Student: The target is a DUF4878 domain-containing protein from Chitinophagaceae: MRTLFIVLLMSTIIATGCNSSPKDPQSDPKALAEAIFAAAKSGNYSTLPALIAADADGDSKMIAQAASDQNIQTEFKKHFEKGKVSGEPVVNGDAASVNILFGPDGTKEETFEMVKKDGKWYLHSF

The starting binder is a nanobody: EVQLVESGGRLVRTGGSLRLSCAASGRDVNRYVLGWFRQAPGKEREVVAAILPQLLTAWHADFVKGRFTISRDNAKNTVYLQMNSLKPEDTAVYYCAAKRNRSRDPNAPIYWGQGTQVTVSS

The two are predicted to dock like this:
Amino acid sequence: MRTLFIVLLMSTIIATGCNSSPKDPQSDPKALAEAIFAAAKSGNYSTLPALIAADADGDSKMIAQAASDQNIQTEFKKHFEKGKVSGEPVVNGDAASVNILFGPDGTKEETFEMVKKDGKWYLHSF
Amino acid sequence: EVQLVESGGRLVRTGGSLRLSCAASGRDVNRYVLGWFRQAPGKEREVVAAILPQLLTAWHADFVKGRFTISRDNAKNTVYLQMNSLKPEDTAVYYCAAKRNRSRDPNAPIYWGQGTQVTVSS
Repeated sequence: MRTLFIVLLMSTIIATGCNSSPKDPQSDPKALAEAIFAAAKSGNYSTLPALIAADADGDSKMIAQAASDQNIQTEFKKHFEKGKVSGEPVVNGDAASVNILFGPDGTKEETFEMVKKDGKWYLHSF
Repeated sequence: EVQLVESGGRLVRTGGSLRLSCAASGRDVNRYVLGWFRQAPGKEREVVAAILPQLLTAWHADFVKGRFTISRDNAKNTVYLQMNSLKPEDTAVYYCAAKRNRSRDPNAPIYWGQGTQVTVSS
């Protein structure tokens, strides 16, 4: 009975933690990168414009256009649906670098460069 | 820090075809937006086409749409302009250009080649 109570209490704490609010994709650089890949896998492109810095490079701005252009959706999915983070982010103040693998076969090495504005991370370039 | 060397400009007849090449070199040149501009006598320099470094998305000016095609070979650090159905108004000096795709500085410089002359005869 004590052991079952402790397990139930631990399970309740874990369940409460699991019921916490969804992780904000802009709260840290790794979460941002994973949200971009998740959008390519799920086809939920409407989330992408909010993740891209207003002064982003051309390739990053094209990702934002996937929300409104079917040809861009096709290219975005092709390049990012097999994407993943490689290693740990490097953060320096309001700048971060996240190494990734992407491309149609998921093997192209690149780095997402990110900026933080008003407490939120944005993709700036790759 | 980026160097650009154009080649392939020459005299061609109306309706002819020509391919321009631009060899790019320098630090991280594979991360630059590459493009073609032209300047006809007595006119301002105008953008012809541009191509993104990572997703290779190309843009072409309306006055060349369907006739010119920009392409890029990142393994060779070379950008091309395939020019078909050439007209006398395409006569110009064609310039290769590069701009850093990733930049927080909106005043990031544009690097220019020396240009290559294209002349389209009647």

Where do they meet?

Tutor: Numbering each chain sequentially, the binder's CDR2 loop lies against target D59, M62, H79, F80 and F126. CDR1 reaches target E110, and CDR3 runs past target D57, G58 and H124. Nothing here has been made or tested; structures and outcomes alike are computed.

Student: Binder R31 forms a salt bridge with target E110, and P53 grazes target D59. Does R31→I + P53→D make a better or a worse binder?

Tutor: A worse one, by prediction, with no reliable pose. Losing the bridge or placing an acid beside target D59 could each be responsible.

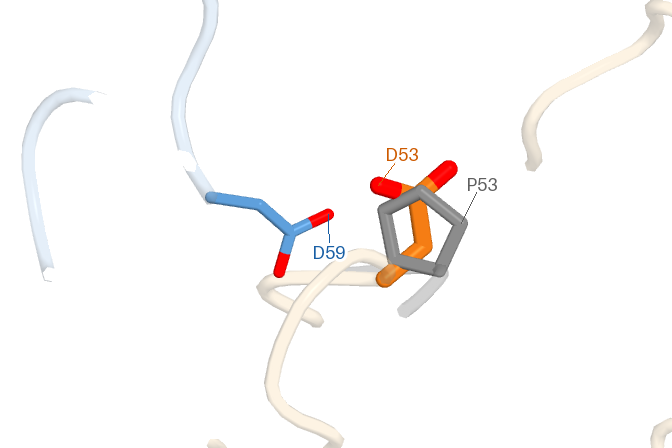
P53→D near target D59, overlaid on the earlier pose, with the old side chain gray, the new orange and the target blue. Here and below, any dashes link polar atoms that lie close in one sampled model; the text follows the consensus of the predictions, so the two can differ.

Student: Binder Q54 hydrogen-bonds to target K108 and E110 and rests against F126. What's the binding outcome of Q54→F?

Tutor: A predicted reduction. The pose is uncertain, but phenylalanine cannot supply those hydrogen bonds.

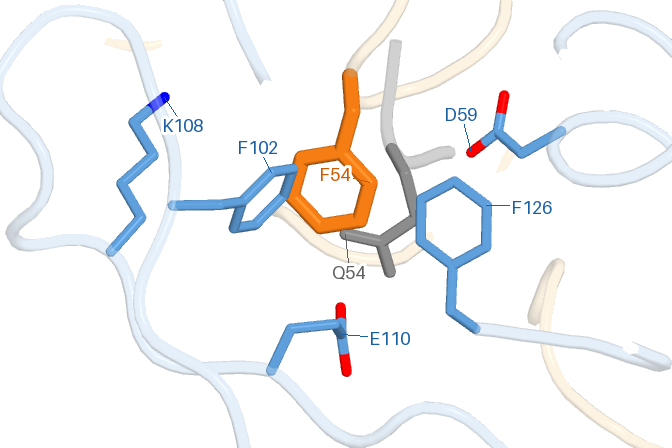
Q54→F among target D59, K108, E110 and F126.

Student: Should I expect P53→G alone, at that light contact with target D59, to boost binding?

Tutor: No, expect a decline. No dependable pose emerges; perhaps proline's rigidity holds CDR2 in shape.

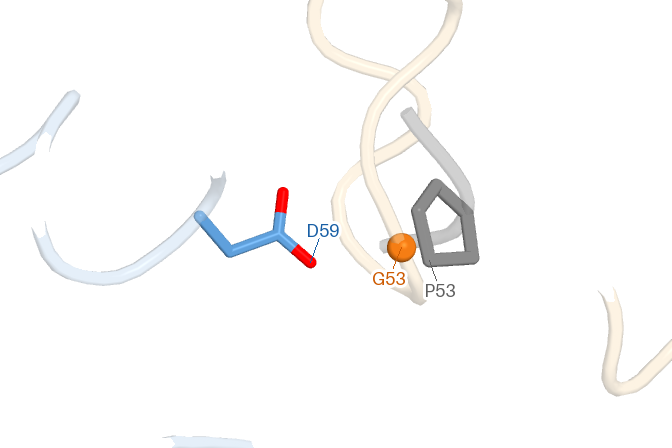
P53→G beside target D59.

Student: Binder N101 hydrogen-bonds to target D57, G58 and D59. With N101→Q, would binding suffer?

Tutor: No, predicted binding improves, making this the running best. Glutamine trades the bond to target D57 for one to the D59 backbone, plausibly through its longer reach.

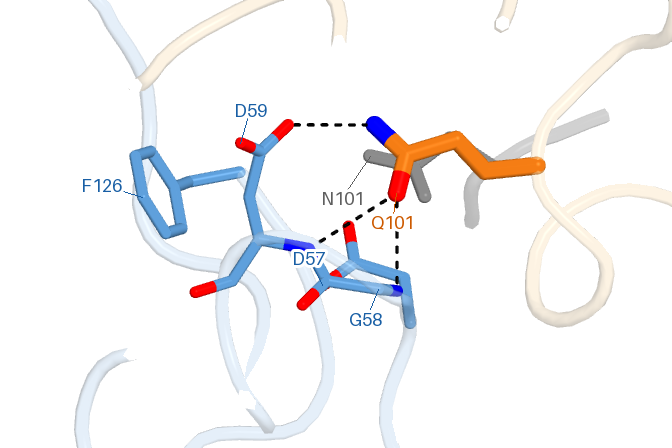
N101→Q with target D57, G58 and D59.

Student: Binder T57 touches target M62, and S103 touches target D57. Say what T57→I + S103→I does to the interaction.

Tutor: It tightens the modelled interaction, and both replacements stay. In a shifted pose, I57 meets target M62 and E75, while I103 meets target H124. Added nonpolar surface at either position may help.

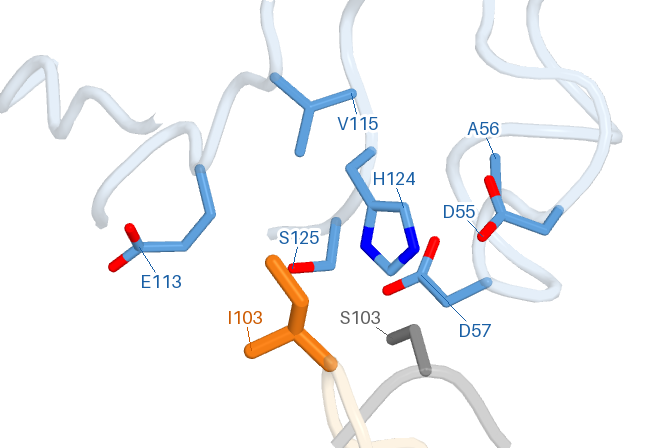
S103→I near target D57, E113 and H124.

Student: Binder R31 pairs with target E110, while R102 now lacks a stable partner. Is R31→K + R102→D better or worse?

Tutor: Better, by prediction, and it becomes the running best. K31 keeps the bridge, D102 skims target D57 and S125, and the binder moves so that R104 hydrogen-bonds to target H124. That bond may contribute, but neither replacement can be credited alone.

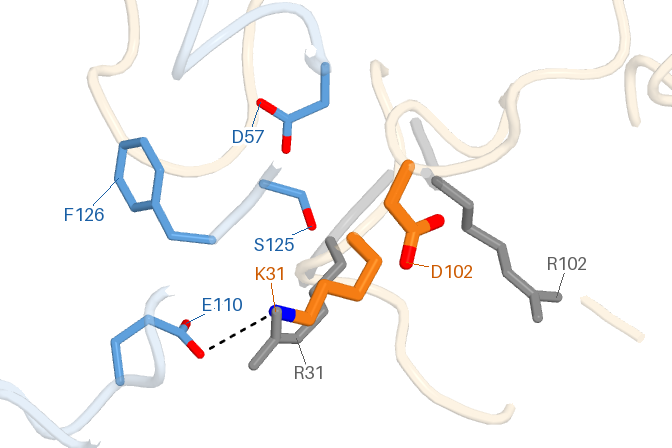
R31→K + R102→D near target D57, E110 and S125, with the old binder overlaid on the new pose.

Student: Binder P53 now rests on target D59, which binder L56 only brushes. What comes of P53→K + L56→H?

Tutor: A reduction in predicted binding. K53 gains a salt bridge to target D57, but H56 finds no steady partner. The pose moves, and binder L55 and Q101 lose contacts around target D59, possibly outweighing the gain.

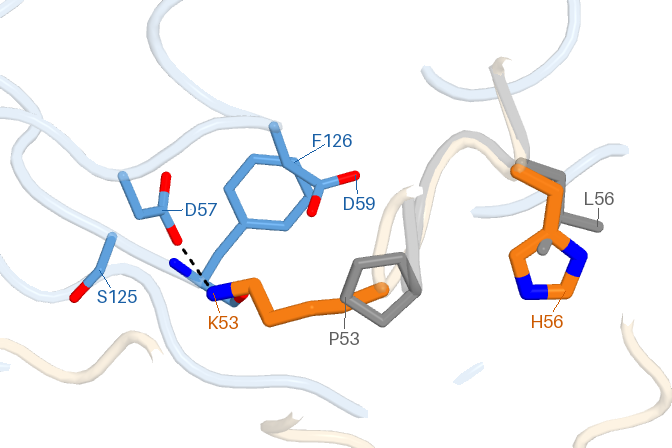
P53→K + L56→H near target D57, D59 and F126.

Student: Binder K31 bridges to target E110. Should I expect a boost from K31→Y?

Tutor: No, expect a decline. Tyrosine hydrogen-bonds to target E110, but the charge pairing goes, and binder Q101 loses hydrogen bonds as the pose shifts. A positive charge seems preferable here.

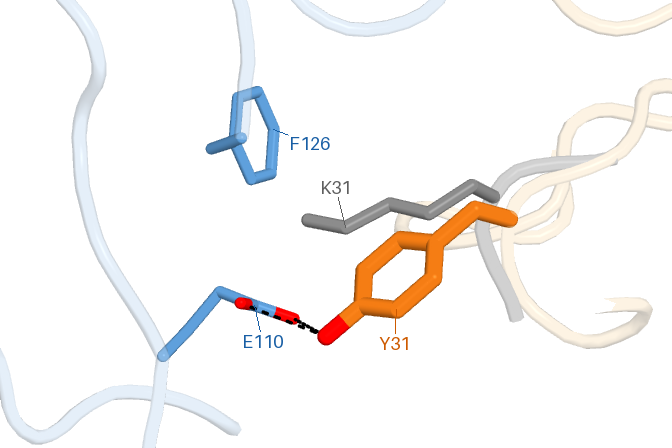
K31→Y beside target E110 and F126.

Student: Binder D102 skims target D57 and S125, and R104 bonds to target H124. Would binding suffer with D102→N + R104→Q?

Tutor: No, it is predicted to hold steady, and the running best stays unchanged. N102 remains peripheral, while Q104 bonds to the backbone of target D55, perhaps an even exchange.

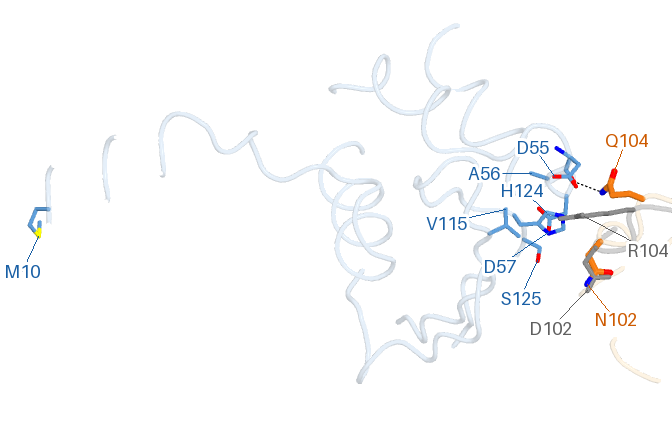
D102→N + R104→Q near target D55, D57, H124 and S125.

Student: Binder L52 lies against target G58, D59 and M62. What does L52→T do to the interaction?

Tutor: It tightens it in the model, giving a new running best. T52 hydrogen-bonds to target D59 while still touching M62, which probably suits this partly polar spot. As the pose shifts, binder R100 gains a backbone hydrogen bond with target G58, and binder Q101 loses contacts.

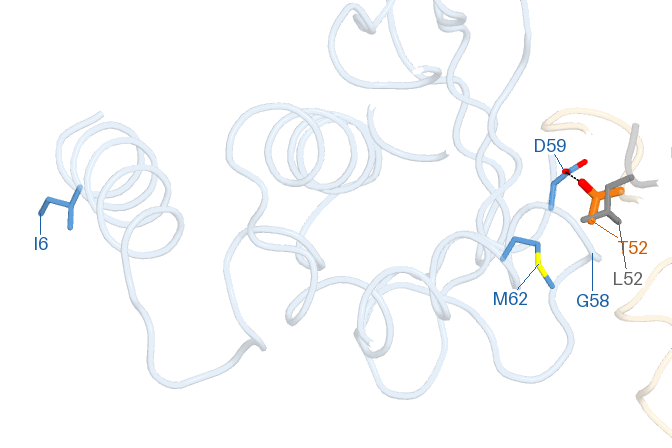
L52→T with target G58, D59 and M62.

Student: Binder T52 and R100 hold those bonds to target D59 and G58. Does T52→R + R100→A make a better or a worse binder?

Tutor: A far worse one, by prediction. R52 forms a salt bridge with target D59, and A100 makes no lasting contact. Arginine may be too bulky at 52, though this variant cannot separate the two replacements.

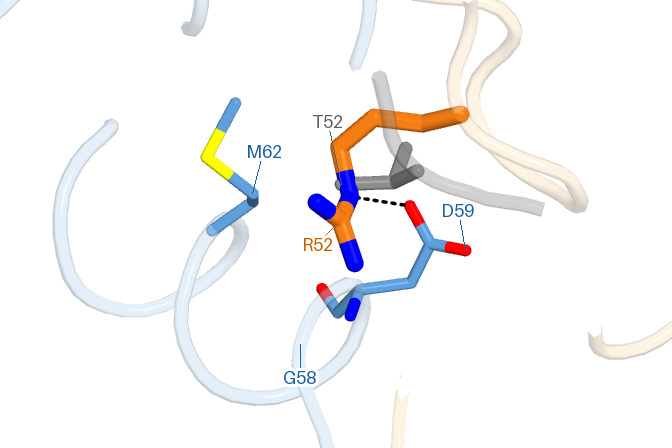
T52→R with target G58, D59 and M62.

Student: Binder Q101 now only brushes target D55 through G58. What's the outcome of Q101→N?

Tutor: A computed reduction, although N101 settles against target D57. Glutamine again beats asparagine, but here the contacts don't explain why.

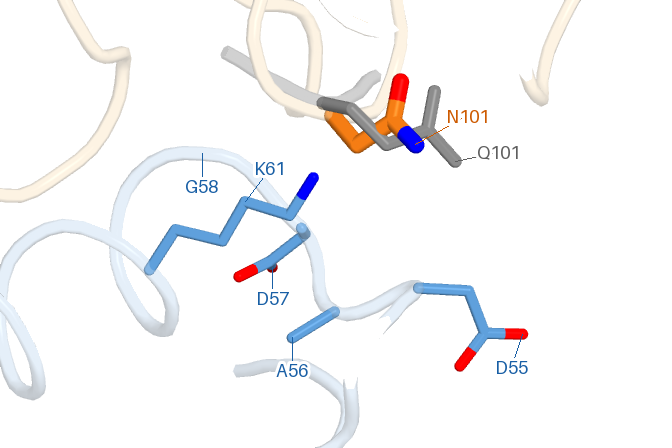
Q101→N near target D55, A56, D57 and G58.

Student: Binder I57 contacts target M62, I72 and E75, while D102 grazes target G58, M62 and Q65. Should I expect I57→V + D102→E to boost binding?

Tutor: No, expect a steep decline. V57 no longer reaches target E75, and E102 skims target H124 and S125. The pose shifts, separating binder T52 from target M62 and breaking binder R100's backbone bond. These losses may matter, and either replacement could cause them.

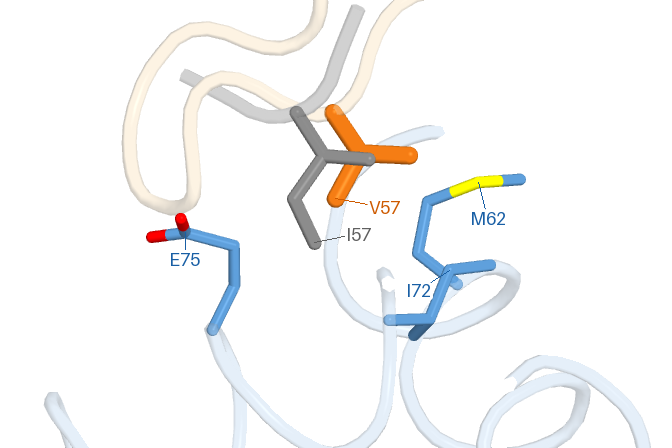
I57→V with target M62, I72 and E75.

Student: Binder T52 bonds to target D59 and nestles against D59 and M62. Would binding suffer with T52→S?

Tutor: Yes, predicted binding suffers badly. Serine keeps the hydrogen bond but not the packing against target D59, and binder K31 and Q54 lose their links to target E110 and K108, respectively. Threonine's methyl group may help seat the loop.

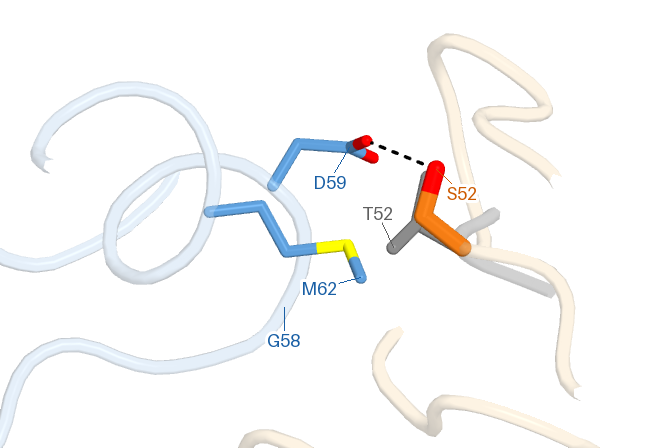
T52→S with target G58, D59 and M62.

Student: Binder L55 sits among target D59, H79, F80 and F126. Say what L55→Q does.

Tutor: It greatly loosens the predicted interaction, leaving no trustworthy pose. A polar amide probably suits this aromatic patch poorly.

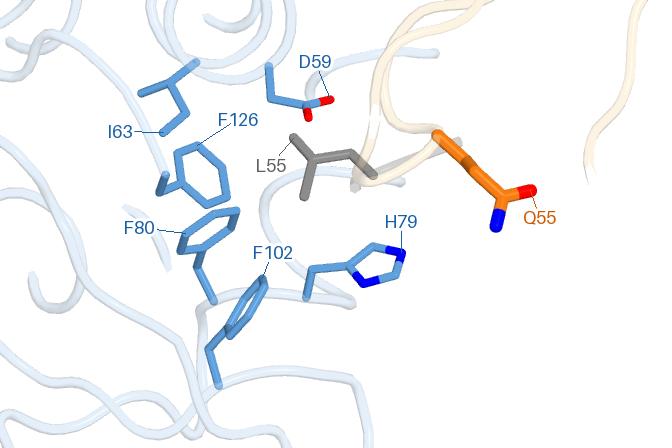
L55→Q among target D59, H79, F80 and F126.

Student: Binder Q101 lightly touches target D55 through G58. Is Q101→L better or worse?

Tutor: Worse, in the model. L101 contacts target A56, D57 and H124, but the binder shifts, parting T52 from target M62 and L55 from target F126. The new packing may come at CDR2's expense.

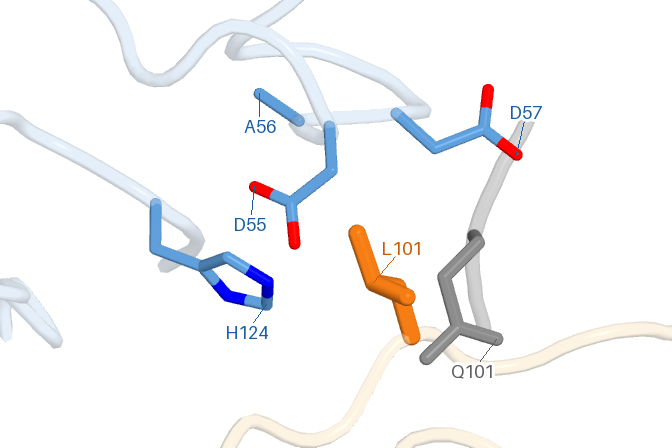
Q101→L near target A56, D57 and H124, with the old binder overlaid on the new pose.

Student: Binder T52 engages target D59 and M62. What's the binding outcome of T52→N?

Tutor: A large predicted reduction. N52 bonds to the backbone of target G58 instead of to D59 and leaves M62, while binder R100 loses its backbone bond. Polarity without threonine's shape appears insufficient.

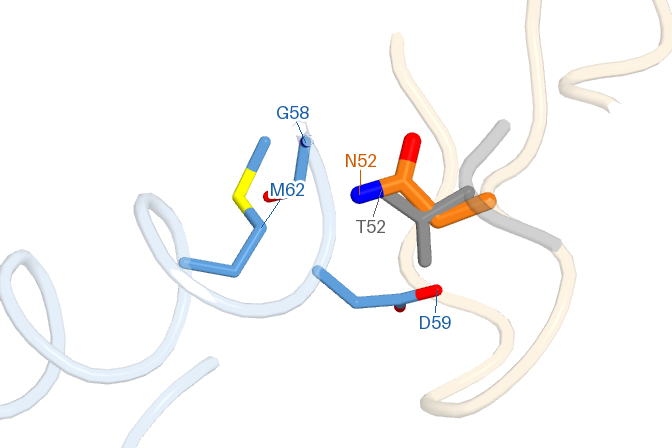
T52→N with target G58, D59 and M62.

Student: Binder Q54 hydrogen-bonds to target K108 and E110. Should I expect a boost from Q54→L?

Tutor: No, expect a sharp decline. Leucine keeps the backbone bond to target D59 and touches E110 and F126, but both side-chain hydrogen bonds vanish, as does binder K31's salt bridge. These charged target residues likely need a polar partner.

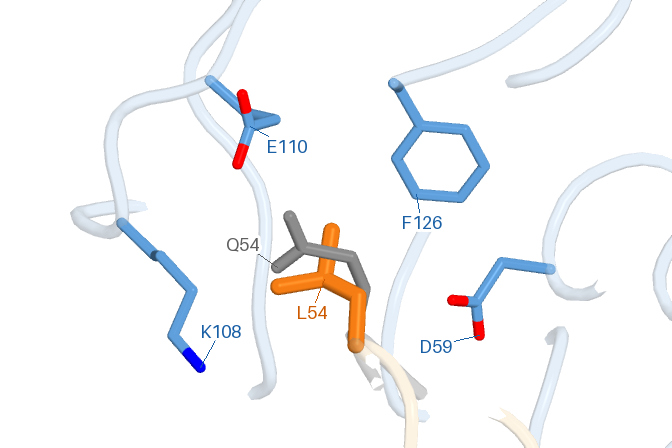
Q54→L among target D59, K108, E110 and F126.

Student: Which variant ranks highest overall?

Tutor: The one carrying R31→K + L52→T + T57→I + N101→Q + R102→D + S103→I. It has a confidently modelled interface and is predicted to bind far better than the start: EVQLVESGGRLVRTGGSLRLSCAASGRDVNKYVLGWFRQAPGKEREVVAAITPQLLIAWHADFVKGRFTISRDNAKNTVYLQMNSLKPEDTAVYYCAAKRQDIRDPNAPIYWGQGTQVTVSS

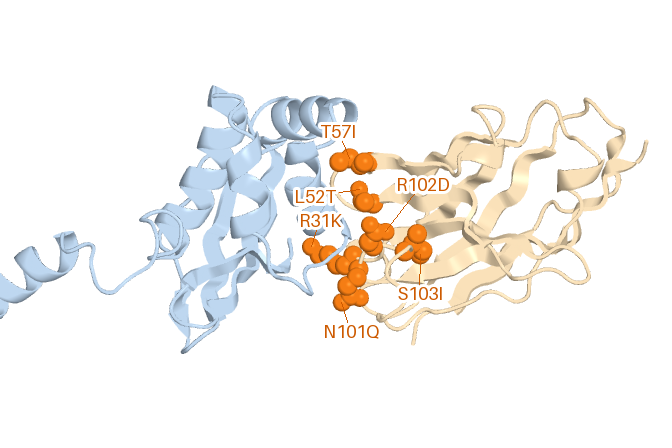
The final complex, with the target pale blue, the binder pale orange and side chains that differ from the start as orange spheres.

Student: So what does this target want from a binder?

Tutor: The predictions favor an interface carried by CDR2 around target D59. They prefer threonine at binder 52 for both hydrogen bonding and packing, proline at 53, glutamine at 54 for target K108 and E110, and hydrophobic leucine at 55 for target H79, F80 and F126. Isoleucine at 57 seems to suit target M62, I72 and E75, though it is never varied alone.

Around that core, they favor a positive charge at binder 31 facing target E110, and glutamine at 101. Binder 100 contributes a backbone bond to target G58, while 102 and 104 tolerate at least one pair of polar replacements.

They disfavor hydrophobic side chains at 54, a polar amide at 55, glycine at 53, and serine or asparagine at 52. Be wary, too, of a new salt bridge or extra packing that comes with a displaced CDR2.